# Shaping a minibinder for a Chitinophaga DUF2461 protein

A tryptophan on a loop is the landmark of this site, offering its broad ring near strands that carry a mix of aromatic and charged side chains. The target is a DUF2461 family protein from Chitinophaga, and the binder is an 80-residue helical minibinder.

Target sequence: MGTFELNNTEMGMVRDAEWILTKNRIIDKVYGLFGALQEAMAAEPAIQALQKEYTQAPKISRGEQYEGLPYVILDYPRAFSRESIFACRTFFWWGRFFSITLHLAGESLEGYRTRLDGVQAALADAGWYACVQDDPWQHHFGHDNYRTVQSLTPAQWGSLVRKPFVKLAKQYDLEDWGNVIPVAVAQYAALLELLKGETV

Starting binder sequence: LSTDPNYKYSKEDKREIFLMTKRLIDDNIDEYGEEQLDYVLGIEDDEELSDEEKLEKALELSDEDARELYKLYLRQKKNQ

Modelled complex:
């Protein structure tokens, strides 16, 4: 079969407009879901407590191919400047998972670095993943990008905390669709409360 | 082109990296990739710049920011 010829399965799919129309409708539903999520987060006291540290409106973005698959991202709360990042990033990946991520870099990270050092055990017990890759913009949970905090030695954790950025993440099966909003809000709130912590 | 922290980017390097990156973003209809490009270029949320205006910002990047643009290009290329 030539490089541009269709086999029978491919021909059946290209003739089936309904799955494309359904895919479009599902992506619209993800936009609605993330719109509702940002509203729920805005009402959450732990998020409201960060008012002074996040300055930008929520943003929902999409792409057609992350590792070949469509995705949608909500960044909220967020504060992006040239040398500093604070973002709670919620990610939908078609056929894969939802994820939530706290992304810290620059001055925002510096403000949390001592606390991050001290909370490895709590993060491990809560089941968080930490980004181990040098590229902060990857979303997959392959071992070259994320490892559980539980799997890290204290020395490895200390090295990660001193990187130019820190990302902490969890993933959720797409089957959790009906519950992803309250789960995401609760998990972000718990993480942010942990990082706020007792300063004395 | 290199991600070496000591690598110096000429204006020609910056032009090439921007054009390659923008092509990949557009070919993939990658709205989030466009946001990452805007972030690297220092473009604020309420700014609407043409591709030519974005190129002009890319040409004036520091070596450090040009390296971040090149890393974005490499990421975009890998996602293809």
């Amino acid at each position: 079969m030539g490089t541009f010829e269709l086999n029978n399965t491919e021909m059946g799919m290209v003739r089936d407009a309904e799955w494309i129309l359904t895919k479009n409708r599902i992506i619209d539903k993800v936009y609605g879901l993330f719109g509702a999520l940002q509203e729920a987060m805005a009402a959450e006291p732990a998020i409201q407590a960060l008012q002074k540290e996040y300055t930008q409106a929520p943003k929902i973005s999409r792409g057609e191919q992350y590792e070949g698959l469509p995705y949608v991202i909500l960044d909220y709360p967020r504060a992006f400047s040239r040398e500093s990042i604070f973002a709670c990033r919620t990610f939908f990946w078609w056929g894969r998972f939802f994820s939530i991520t706290l992304h810290l870099a620059g001055e925002s990270l510096e403000g949390y670095r001592t606390r991050l050092d001290g909370v490895q055990a709590a993060l491990a017990d809560a089941g968080w993943y930490a980004c181990v890759q040098d590229d902060p913009w990857q979303h997959h949970f392959g071992h070259d990008n994320y490892r559980t905090v539980q799997s890290l030695t204290p020395a490895q954790w200390g090295s990660l905390v001193r990187k130019p950025f820190v990302k902490l993440a969890k993933q959720y099966d797409l089957e959790d669709w009906g519950n992803v909003i309250p789960v995401a809000v609760a998990q972000y709130a718990a993480l942010l409360e942990l990082l706020k912590g007792e300063t004395v | 082109l290199s991600t070496d922290p000591n690598y110096k980017y000429s204006k020609e390097d910056k032009r090439e990296i921007f054009l390659m990156t923008k092509r990949l973003i557009d070919d993939n209809i990658d709205e989030y990739g466009e946001e990452q490009l805007d972030y690297v270029l220092g473009i604020e949320d309420d700014e609407e710049l043409s591709d030519e205006e974005k190129l002009e910002k890319a040409l004036e990047l520091s070596d450090e920011d040009a390296r971040e643009l090149y890393k974005l290009y490499l990421r975009q290329k890998k996602n293809q």

Every structure and binding outcome here comes from prediction, and none has been measured. Each step mutates the template, meaning the best design so far, and is judged against it. Mutations always refer to the binder.

## Step 1: p.Glu31Trp

What happens when tryptophan replaces the glutamate at the start of the binder's second helix?

Result: Predicted affinity falls, and the template stays. Trp31 still lies against target Arg62 and pairs with it backbone to backbone, but the glutamate's hydrogen bonds to target Tyr31 and the Arg62 backbone are gone. Binder Tyr39 also loses contact with target Trp137. The bulky ring probably suits this polar spot poorly.

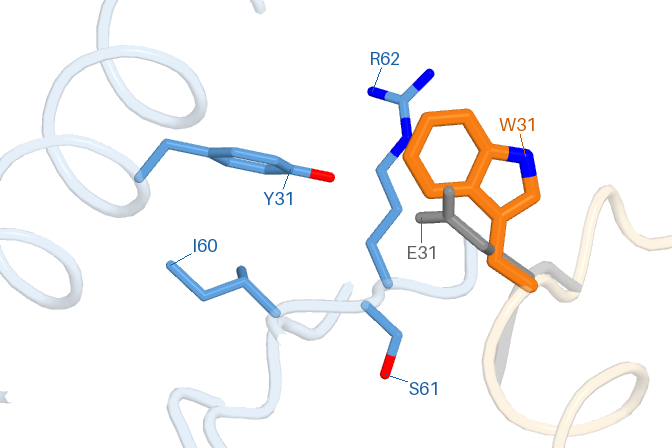
The p.Glu31Trp site, with the old side chain in gray, the new one in orange, and target Tyr31, Ile60, Ser61 and Arg62 in blue. Here and below, any dashes link polar atoms that lie close in one sampled model; some don't hold up in repeat predictions, and the text doesn't count them.

## Step 2: p.Asp30Leu

How does leucine fare in place of the neighboring loop aspartate?

Result: Predicted affinity falls sharply, so Asp30 remains. The aspartate hydrogen-bonds to target Tyr71, whereas the leucine variant cannot be placed reliably on the target. Leucine is similar in size but has no polar side-chain atoms, which suggests that this bond helps position the binder.

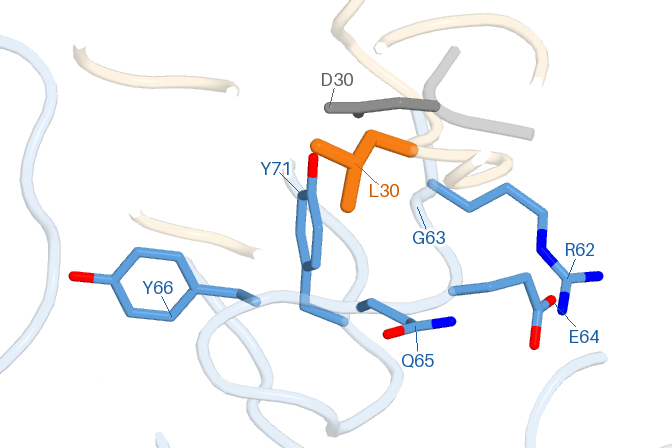
The p.Asp30Leu variant laid onto the template's pose, near target Arg62, Tyr66 and Tyr71.

## Step 3: p.Gly42Asp and p.Asp45Gln

What if the loop after helix 2 gains an acid at position 42 and gives one up at 45?

Result: The pair brings a large fall in predicted affinity and is discarded. In the template, Gly42 grazes target Arg82, while Asp45 hydrogen-bonds to target Gln56 and forms a salt bridge with target Arg78. The variant has no dependable binding arrangement. Losing glycine's flexibility or Asp45's charge could be responsible, but this step cannot separate them.

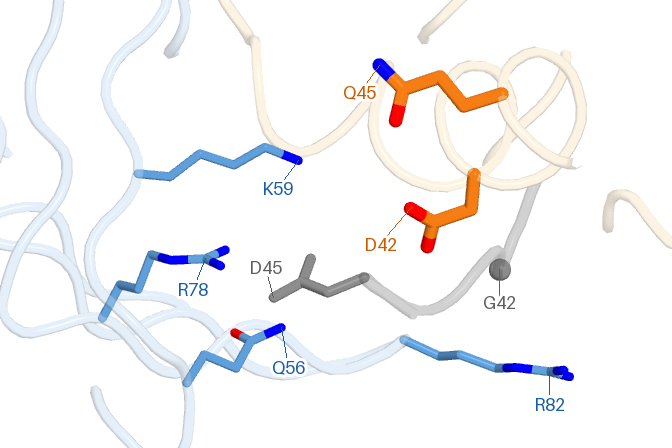
The p.Gly42Asp and p.Asp45Gln variant overlaid on the template's pose, with target Gln56, Lys59, Arg78 and Arg82.

## Step 4: p.Glu31Thr

How does a small, polar threonine compare with glutamate at position 31?

Result: Predicted affinity holds about level, and Glu31 stays. Thr31 preserves the hydrogen bonding to the backbone of target Arg62, though not the packing against it or the bond to target Tyr31. Binder Asn28 picks up contacts with target Glu64 and Gln65, and binder Asp30 with target Gly63, while binder Glu35 loses its salt bridge to target Lys59. Set beside step 1, this suggests that the target's Arg62 backbone matters more than its Tyr31.

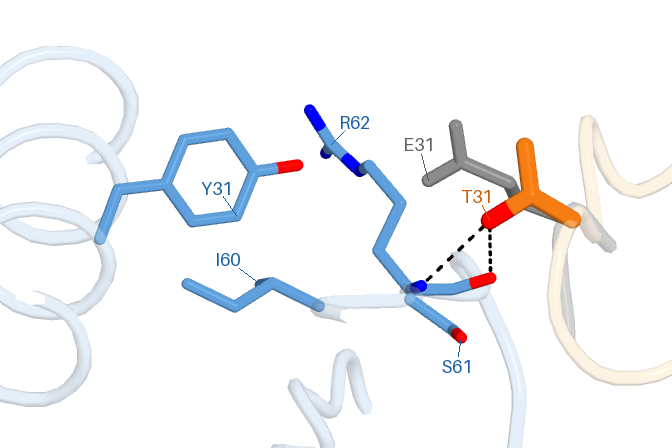
A view of p.Glu31Thr beside target Tyr31, Ile60, Ser61 and Arg62.

## Step 5: p.Asp30Tyr

What does tyrosine, with its ring and hydroxyl, do at loop position 30?

Result: Predicted affinity falls steeply, leaving the template unchanged. Where Asp30 bonds to target Tyr71, Tyr30 yields no trustworthy model of the complex. Tyrosine can form hydrogen bonds, but it is uncharged and holds its hydroxyl much farther out, so the position seems to need a short polar group, perhaps an acid.

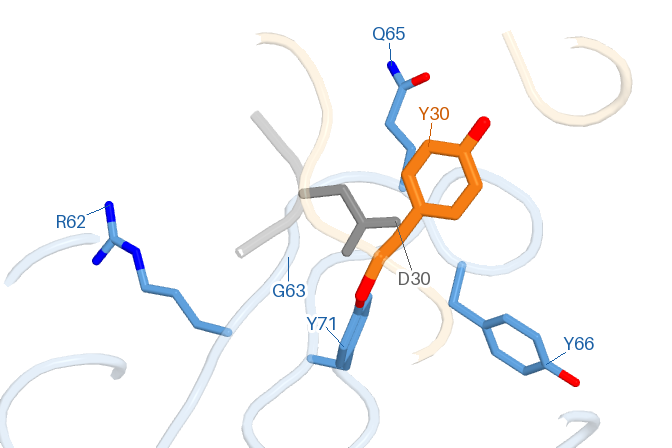
The p.Asp30Tyr site among target Arg62, Gly63, Gln65, Tyr66 and Tyr71.

## Step 6: p.Asn28Asp and p.Tyr39Phe

What follows from adding a charge at the end of helix 1 and removing a hydroxyl in helix 2?

Result: There is little change in predicted affinity, and neither mutation is kept. Residue 28 only skims target Glu64 and Gln65 in either form. Phe39 loses the hydrogen bond to the backbone of target Ser81 but rests against that residue and still meets target Phe80, Ile85 and Trp137. The ring appears to do most of the work.

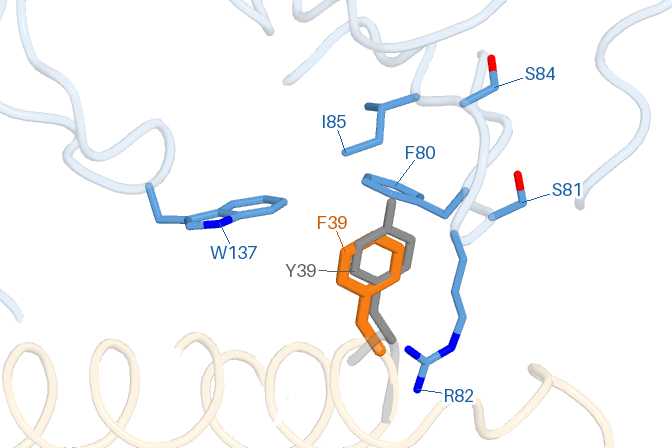
The p.Tyr39Phe site with target Phe80, Ser81, Ile85 and Trp137.

## Step 7: p.Val40Ile

Does one extra carbon at position 40 in helix 2 make a difference?

Result: Predicted affinity rises, and Ile40 enters the template. Valine has no consistent contact with the target, and isoleucine merely brushes target Arg82. That hardly explains the gain, although isoleucine generally suits a helix better than valine and might steady this one.

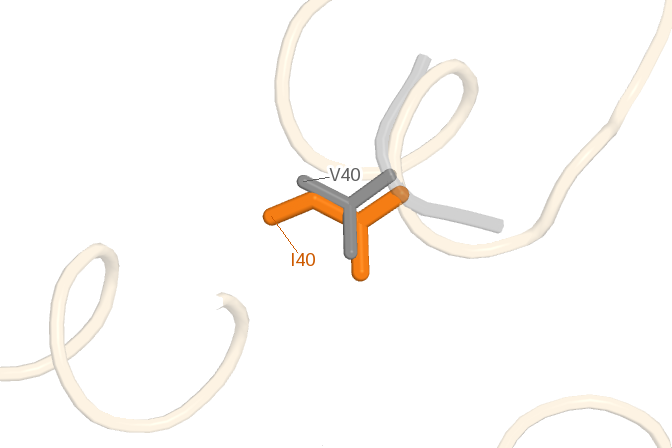
The p.Val40Ile site, with no target residue close enough to draw.

## Step 8: p.Ile29His

What is the effect of histidine at position 29, in the loop between helices 1 and 2?

Result: Predicted affinity is essentially unchanged, so the template keeps Ile29. Isoleucine leans on target Glu64 and shares a backbone hydrogen bond with it, whereas histidine only lightly touches target Arg62 and Gly63. A new hydrogen bond from binder Asn28 to target Gln65 may offset the loss.

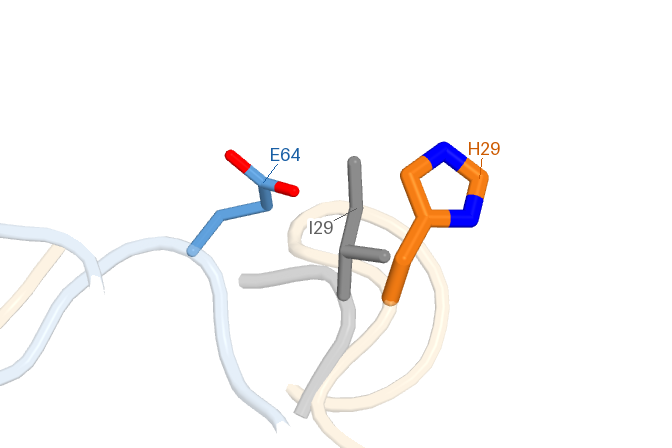
A view of p.Ile29His next to target Glu64.

## Step 9: p.Asp30Leu and p.Arg75Gln

How does the design respond to leucine at 30 combined with glutamine at 75 in helix 4?

Result: Predicted affinity falls far below the template's, and both mutations are dropped. In the template, Asp30 bonds to target Tyr71, and Arg75 lies against target Trp137 while forming a salt bridge with target Asp135. The variant finds no convincing placement. Leu30 alone does this in step 2, so the effect of Gln75 remains unknown.

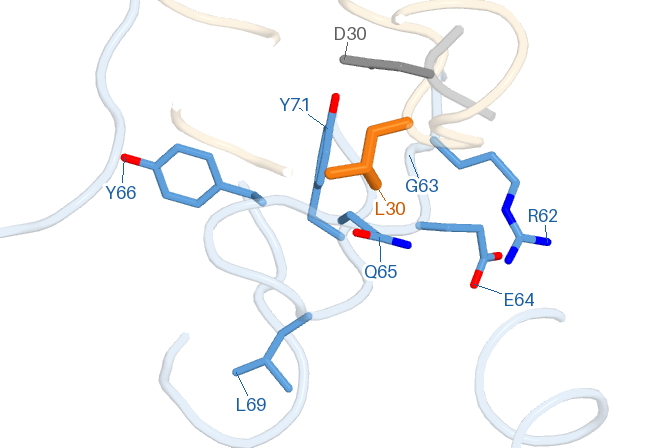
The p.Asp30Leu site, superimposed on the template's pose, with target Arg62, Tyr66, Leu69 and Tyr71.

## Step 10: p.Ile29Lys and p.Asp45Leu

What if one loop gains a lysine while another trades its aspartate for leucine?

Result: Predicted affinity stays about the same, and the pair is not adopted. Lys29 gives up the backbone bond and packing with target Glu64. Leu45 replaces polar links to target Gln56 and Arg78 with packing against target Gln56 and Phe80, while binder Tyr39 loses its Phe80 contact and its bond to target Ser81. The salt bridge at 45 thus looks replaceable, at least in this combination.

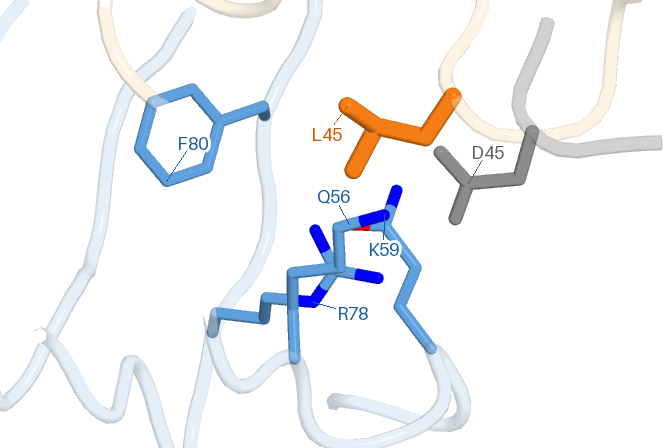
The p.Asp45Leu site with target Gln56, Lys59, Arg78 and Phe80.

## Step 11: p.Glu35Met

What comes of exchanging a glutamate in helix 2 for uncharged methionine?

Result: A rise in predicted affinity carries Met35 into the template. Glu35 forms a salt bridge with target Lys59 and a hydrogen bond with target Ser61, but it also sits near the negative charge of target Asp75. Methionine makes only glancing contact with target Lys59, Asp75, Phe80 and Trp137. Removing the repulsion, and the cost of stripping water from a charge, plausibly outweighs the lost bonds.

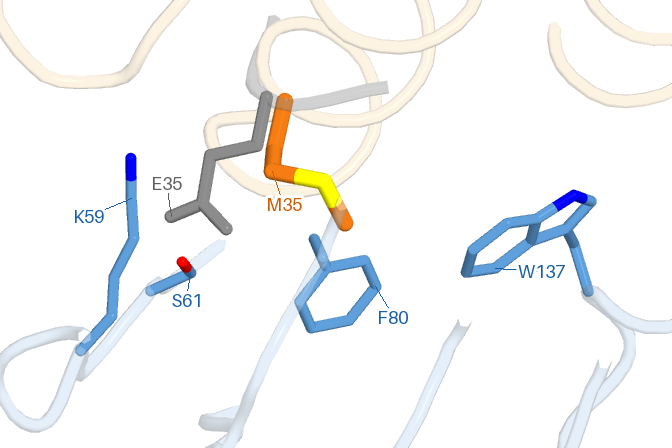
A view of p.Glu35Met among target Lys59, Ser61, Phe80 and Trp137.

## Step 12: p.Tyr39Thr

How does position 39 behave with a hydroxyl but no ring?

Result: Predicted affinity falls, and Tyr39 is retained. Threonine touches target Ser81 but loses the hydrogen bond to it and the packing against target Phe80, Ile85 and Trp137. Binder Met35 and Leu41 gain contacts with target Phe80 and Arg82, respectively, while the binder's first loop loosens against target Glu64 and Tyr71. Threonine is probably too short to cover this hydrophobic patch.

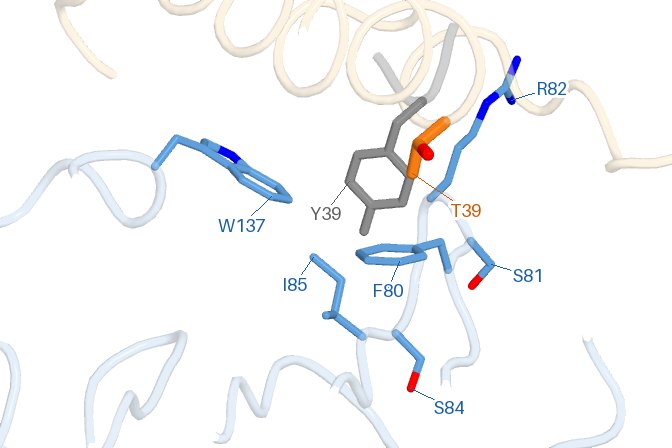
The p.Tyr39Thr site beside target Phe80, Ser81, Ile85 and Trp137.

## Step 13: p.Tyr32Phe

What happens when Tyr32 in the binder's second helix loses its hydroxyl?

Result: Predicted affinity scarcely moves, and Tyr32 stays. Hydrogen bonds to target Asp75 and Arg89 disappear, but the ring remains nestled among target Ser61, Tyr71, Ile73, Arg89, Trp137 and His139, and its backbone still bonds to Tyr71. Binder Met35 also settles against target Phe80. Filling this pocket seems more important than the hydroxyl's bonds.

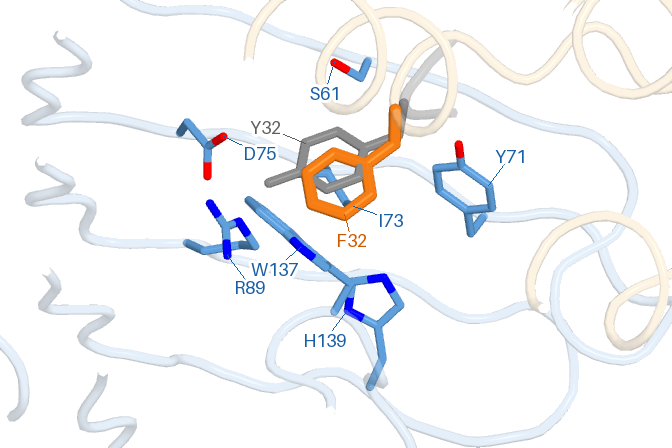
The p.Tyr32Phe site with target Tyr71, Ile73, Asp75, Arg89, Trp137 and His139.

## Step 14: p.Arg75Lys

How does lysine compare with arginine, also positively charged, at position 75 in helix 4?

Result: Predicted affinity falls sharply, so arginine remains. Lysine keeps the salt bridge to target Asp135 but loses the packing against target Trp137. Elsewhere, binder Tyr39, Asp45 and Asn79 lose contacts with target Phe80, Gln56 and Tyr66, respectively. Charge alone appears insufficient, perhaps because arginine's flat guanidinium group can lie against a tryptophan ring in a way lysine's amine cannot.

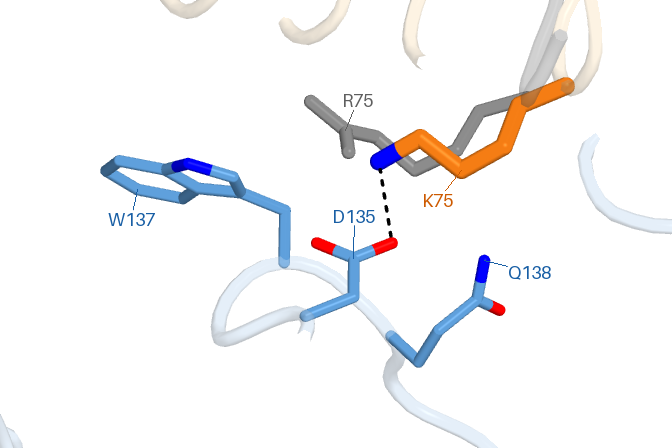
A view of p.Arg75Lys beside target Asp135, Trp137 and Gln138.

## Step 15: p.Leu19Ile

Does swapping a leucine in helix 1 for its isomer matter?

Result: Predicted affinity is about even, and the template keeps Leu19. Neither side chain makes lasting contact with the target, consistent with a conservative change outside the interface.

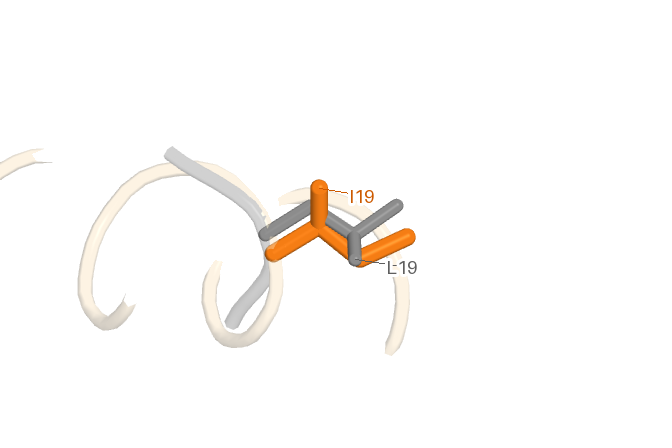
The p.Leu19Ile site, with no target residue near enough to appear.

## Step 16: p.Tyr39Phe and p.Asn79His

What does phenylalanine at 39 do alongside histidine near the end of helix 4?

Result: The fall in predicted affinity is large, and neither mutation is carried forward. Phe39 loses contact with target Phe80 and the bond to target Ser81. His79 stays against target Tyr66 but exchanges hydrogen bonds to the backbone of target Gln65 and Glu67 for bonding to target Gln138. Binder Asn28 gains packing with Gln65, while binder Ile29 loses its backbone bond to target Glu64. Since Phe39 is tolerated in step 6, His79 or the combination is the likelier cause, though neither mutation is tested alone.

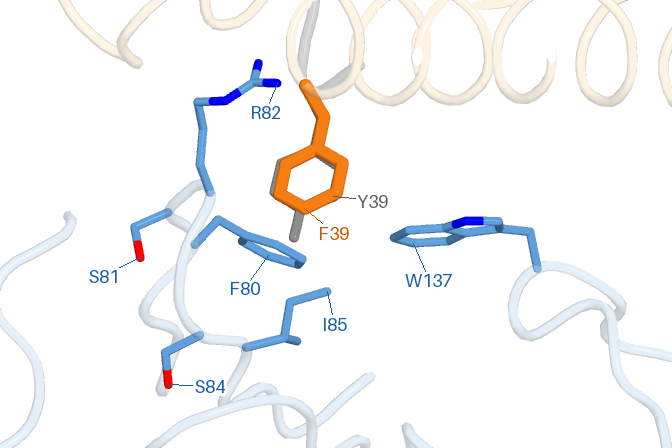
A view of p.Tyr39Phe near target Phe80, Ser81, Ile85 and Trp137.

## Step 17: p.Met35Glu and p.Glu60Ser

What if glutamate returns to position 35 while serine replaces a glutamate in helix 3?

Result: Predicted affinity falls, and the template stands. Glu35 regains its bonds to target Lys59 and Ser61, along with its closeness to the like charge of target Asp75. Binder Asp30 loses its packing with target Tyr71, and binder Tyr32 its backbone bond to that residue. Position 60 has no stable target contact either way. An effect of Ser60 cannot be excluded, but step 11 points to Glu35.

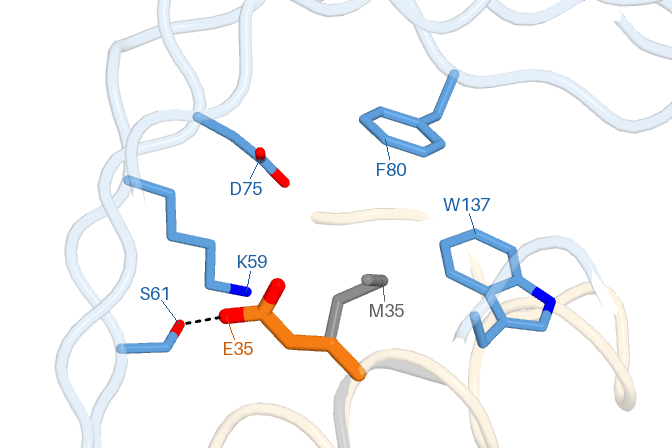
The p.Met35Glu site among target Lys59, Ser61, Asp75, Phe80 and Trp137.

## Step 18: p.Ile29His and p.Lys78His

How does the design fare with histidines at both loop position 29 and position 78 in helix 4?

Result: Predicted affinity rises, and both mutations join the template. His29 gives up isoleucine's backbone bond and packing with target Glu64. His78 just reaches target Glu67, where lysine has no persistent contact. Binder Asn28 gains a hydrogen bond to target Gln65, and binder Asn79 a backbone bond to target Gly68. His29 alone is neutral on an earlier template, so the gain may involve His78, the pairing or the changed background.

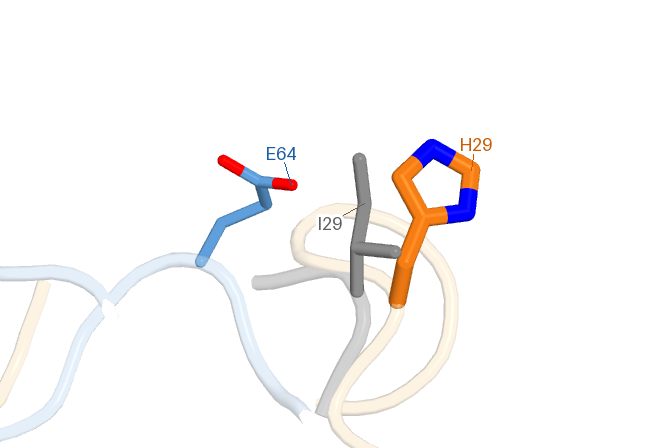
The p.Ile29His site with target Glu64.

## Which design comes out best?

The design from step 18 is the best, with predicted affinity far above the start and a confidently modelled interface. It carries p.Ile29His, p.Glu35Met, p.Val40Ile and p.Lys78His.

Final binder sequence: LSTDPNYKYSKEDKREIFLMTKRLIDDNHDEYGEMQLDYILGIEDDEELSDEEKLEKALELSDEDARELYKLYLRQKHNQ

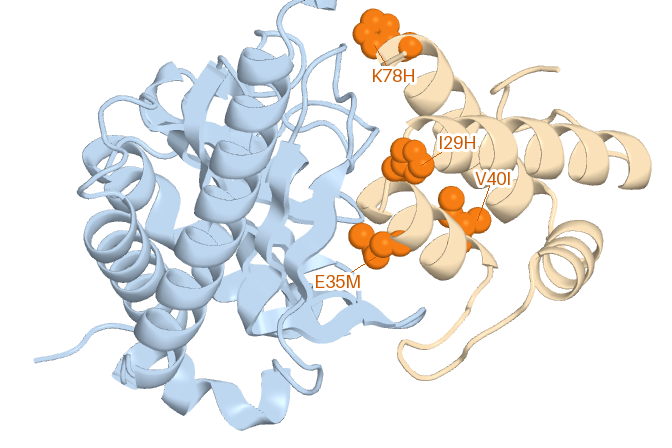
The whole final complex, with the target in pale blue, the binder in pale orange, and side chains that differ from the start as orange spheres.

## What does this target want from a binder?

The predictions favor a binder that surrounds target Trp137, as Tyr32, Met35, Gln36, Tyr39 and Arg75 do in the final design. Binder positions 32 and 39 suit aromatic rings, whose hydroxyls seem secondary. Position 35 does better with methionine than with an acid near target Asp75. Position 75 favors arginine, which engages both target Asp135 and Trp137.

Along the polar edge, the models prefer aspartate at binder position 30, facing target Tyr71, and a residue at 31 that can hydrogen-bond to the backbone of target Arg62, such as glutamate or threonine. Binder Asn28 and Asn79 hold the target loop from Glu64 to Gly68, while binder Asp45 appears more negotiable. Ile40 and the His29 and His78 pair are also favored in the binder, despite little direct contact.

The predictions argue against leucine or tyrosine at binder position 30, tryptophan at 31, glutamate at 35, threonine at 39 and lysine at 75. They also disfavor pairing Asp42 with Gln45, or Phe39 with His79.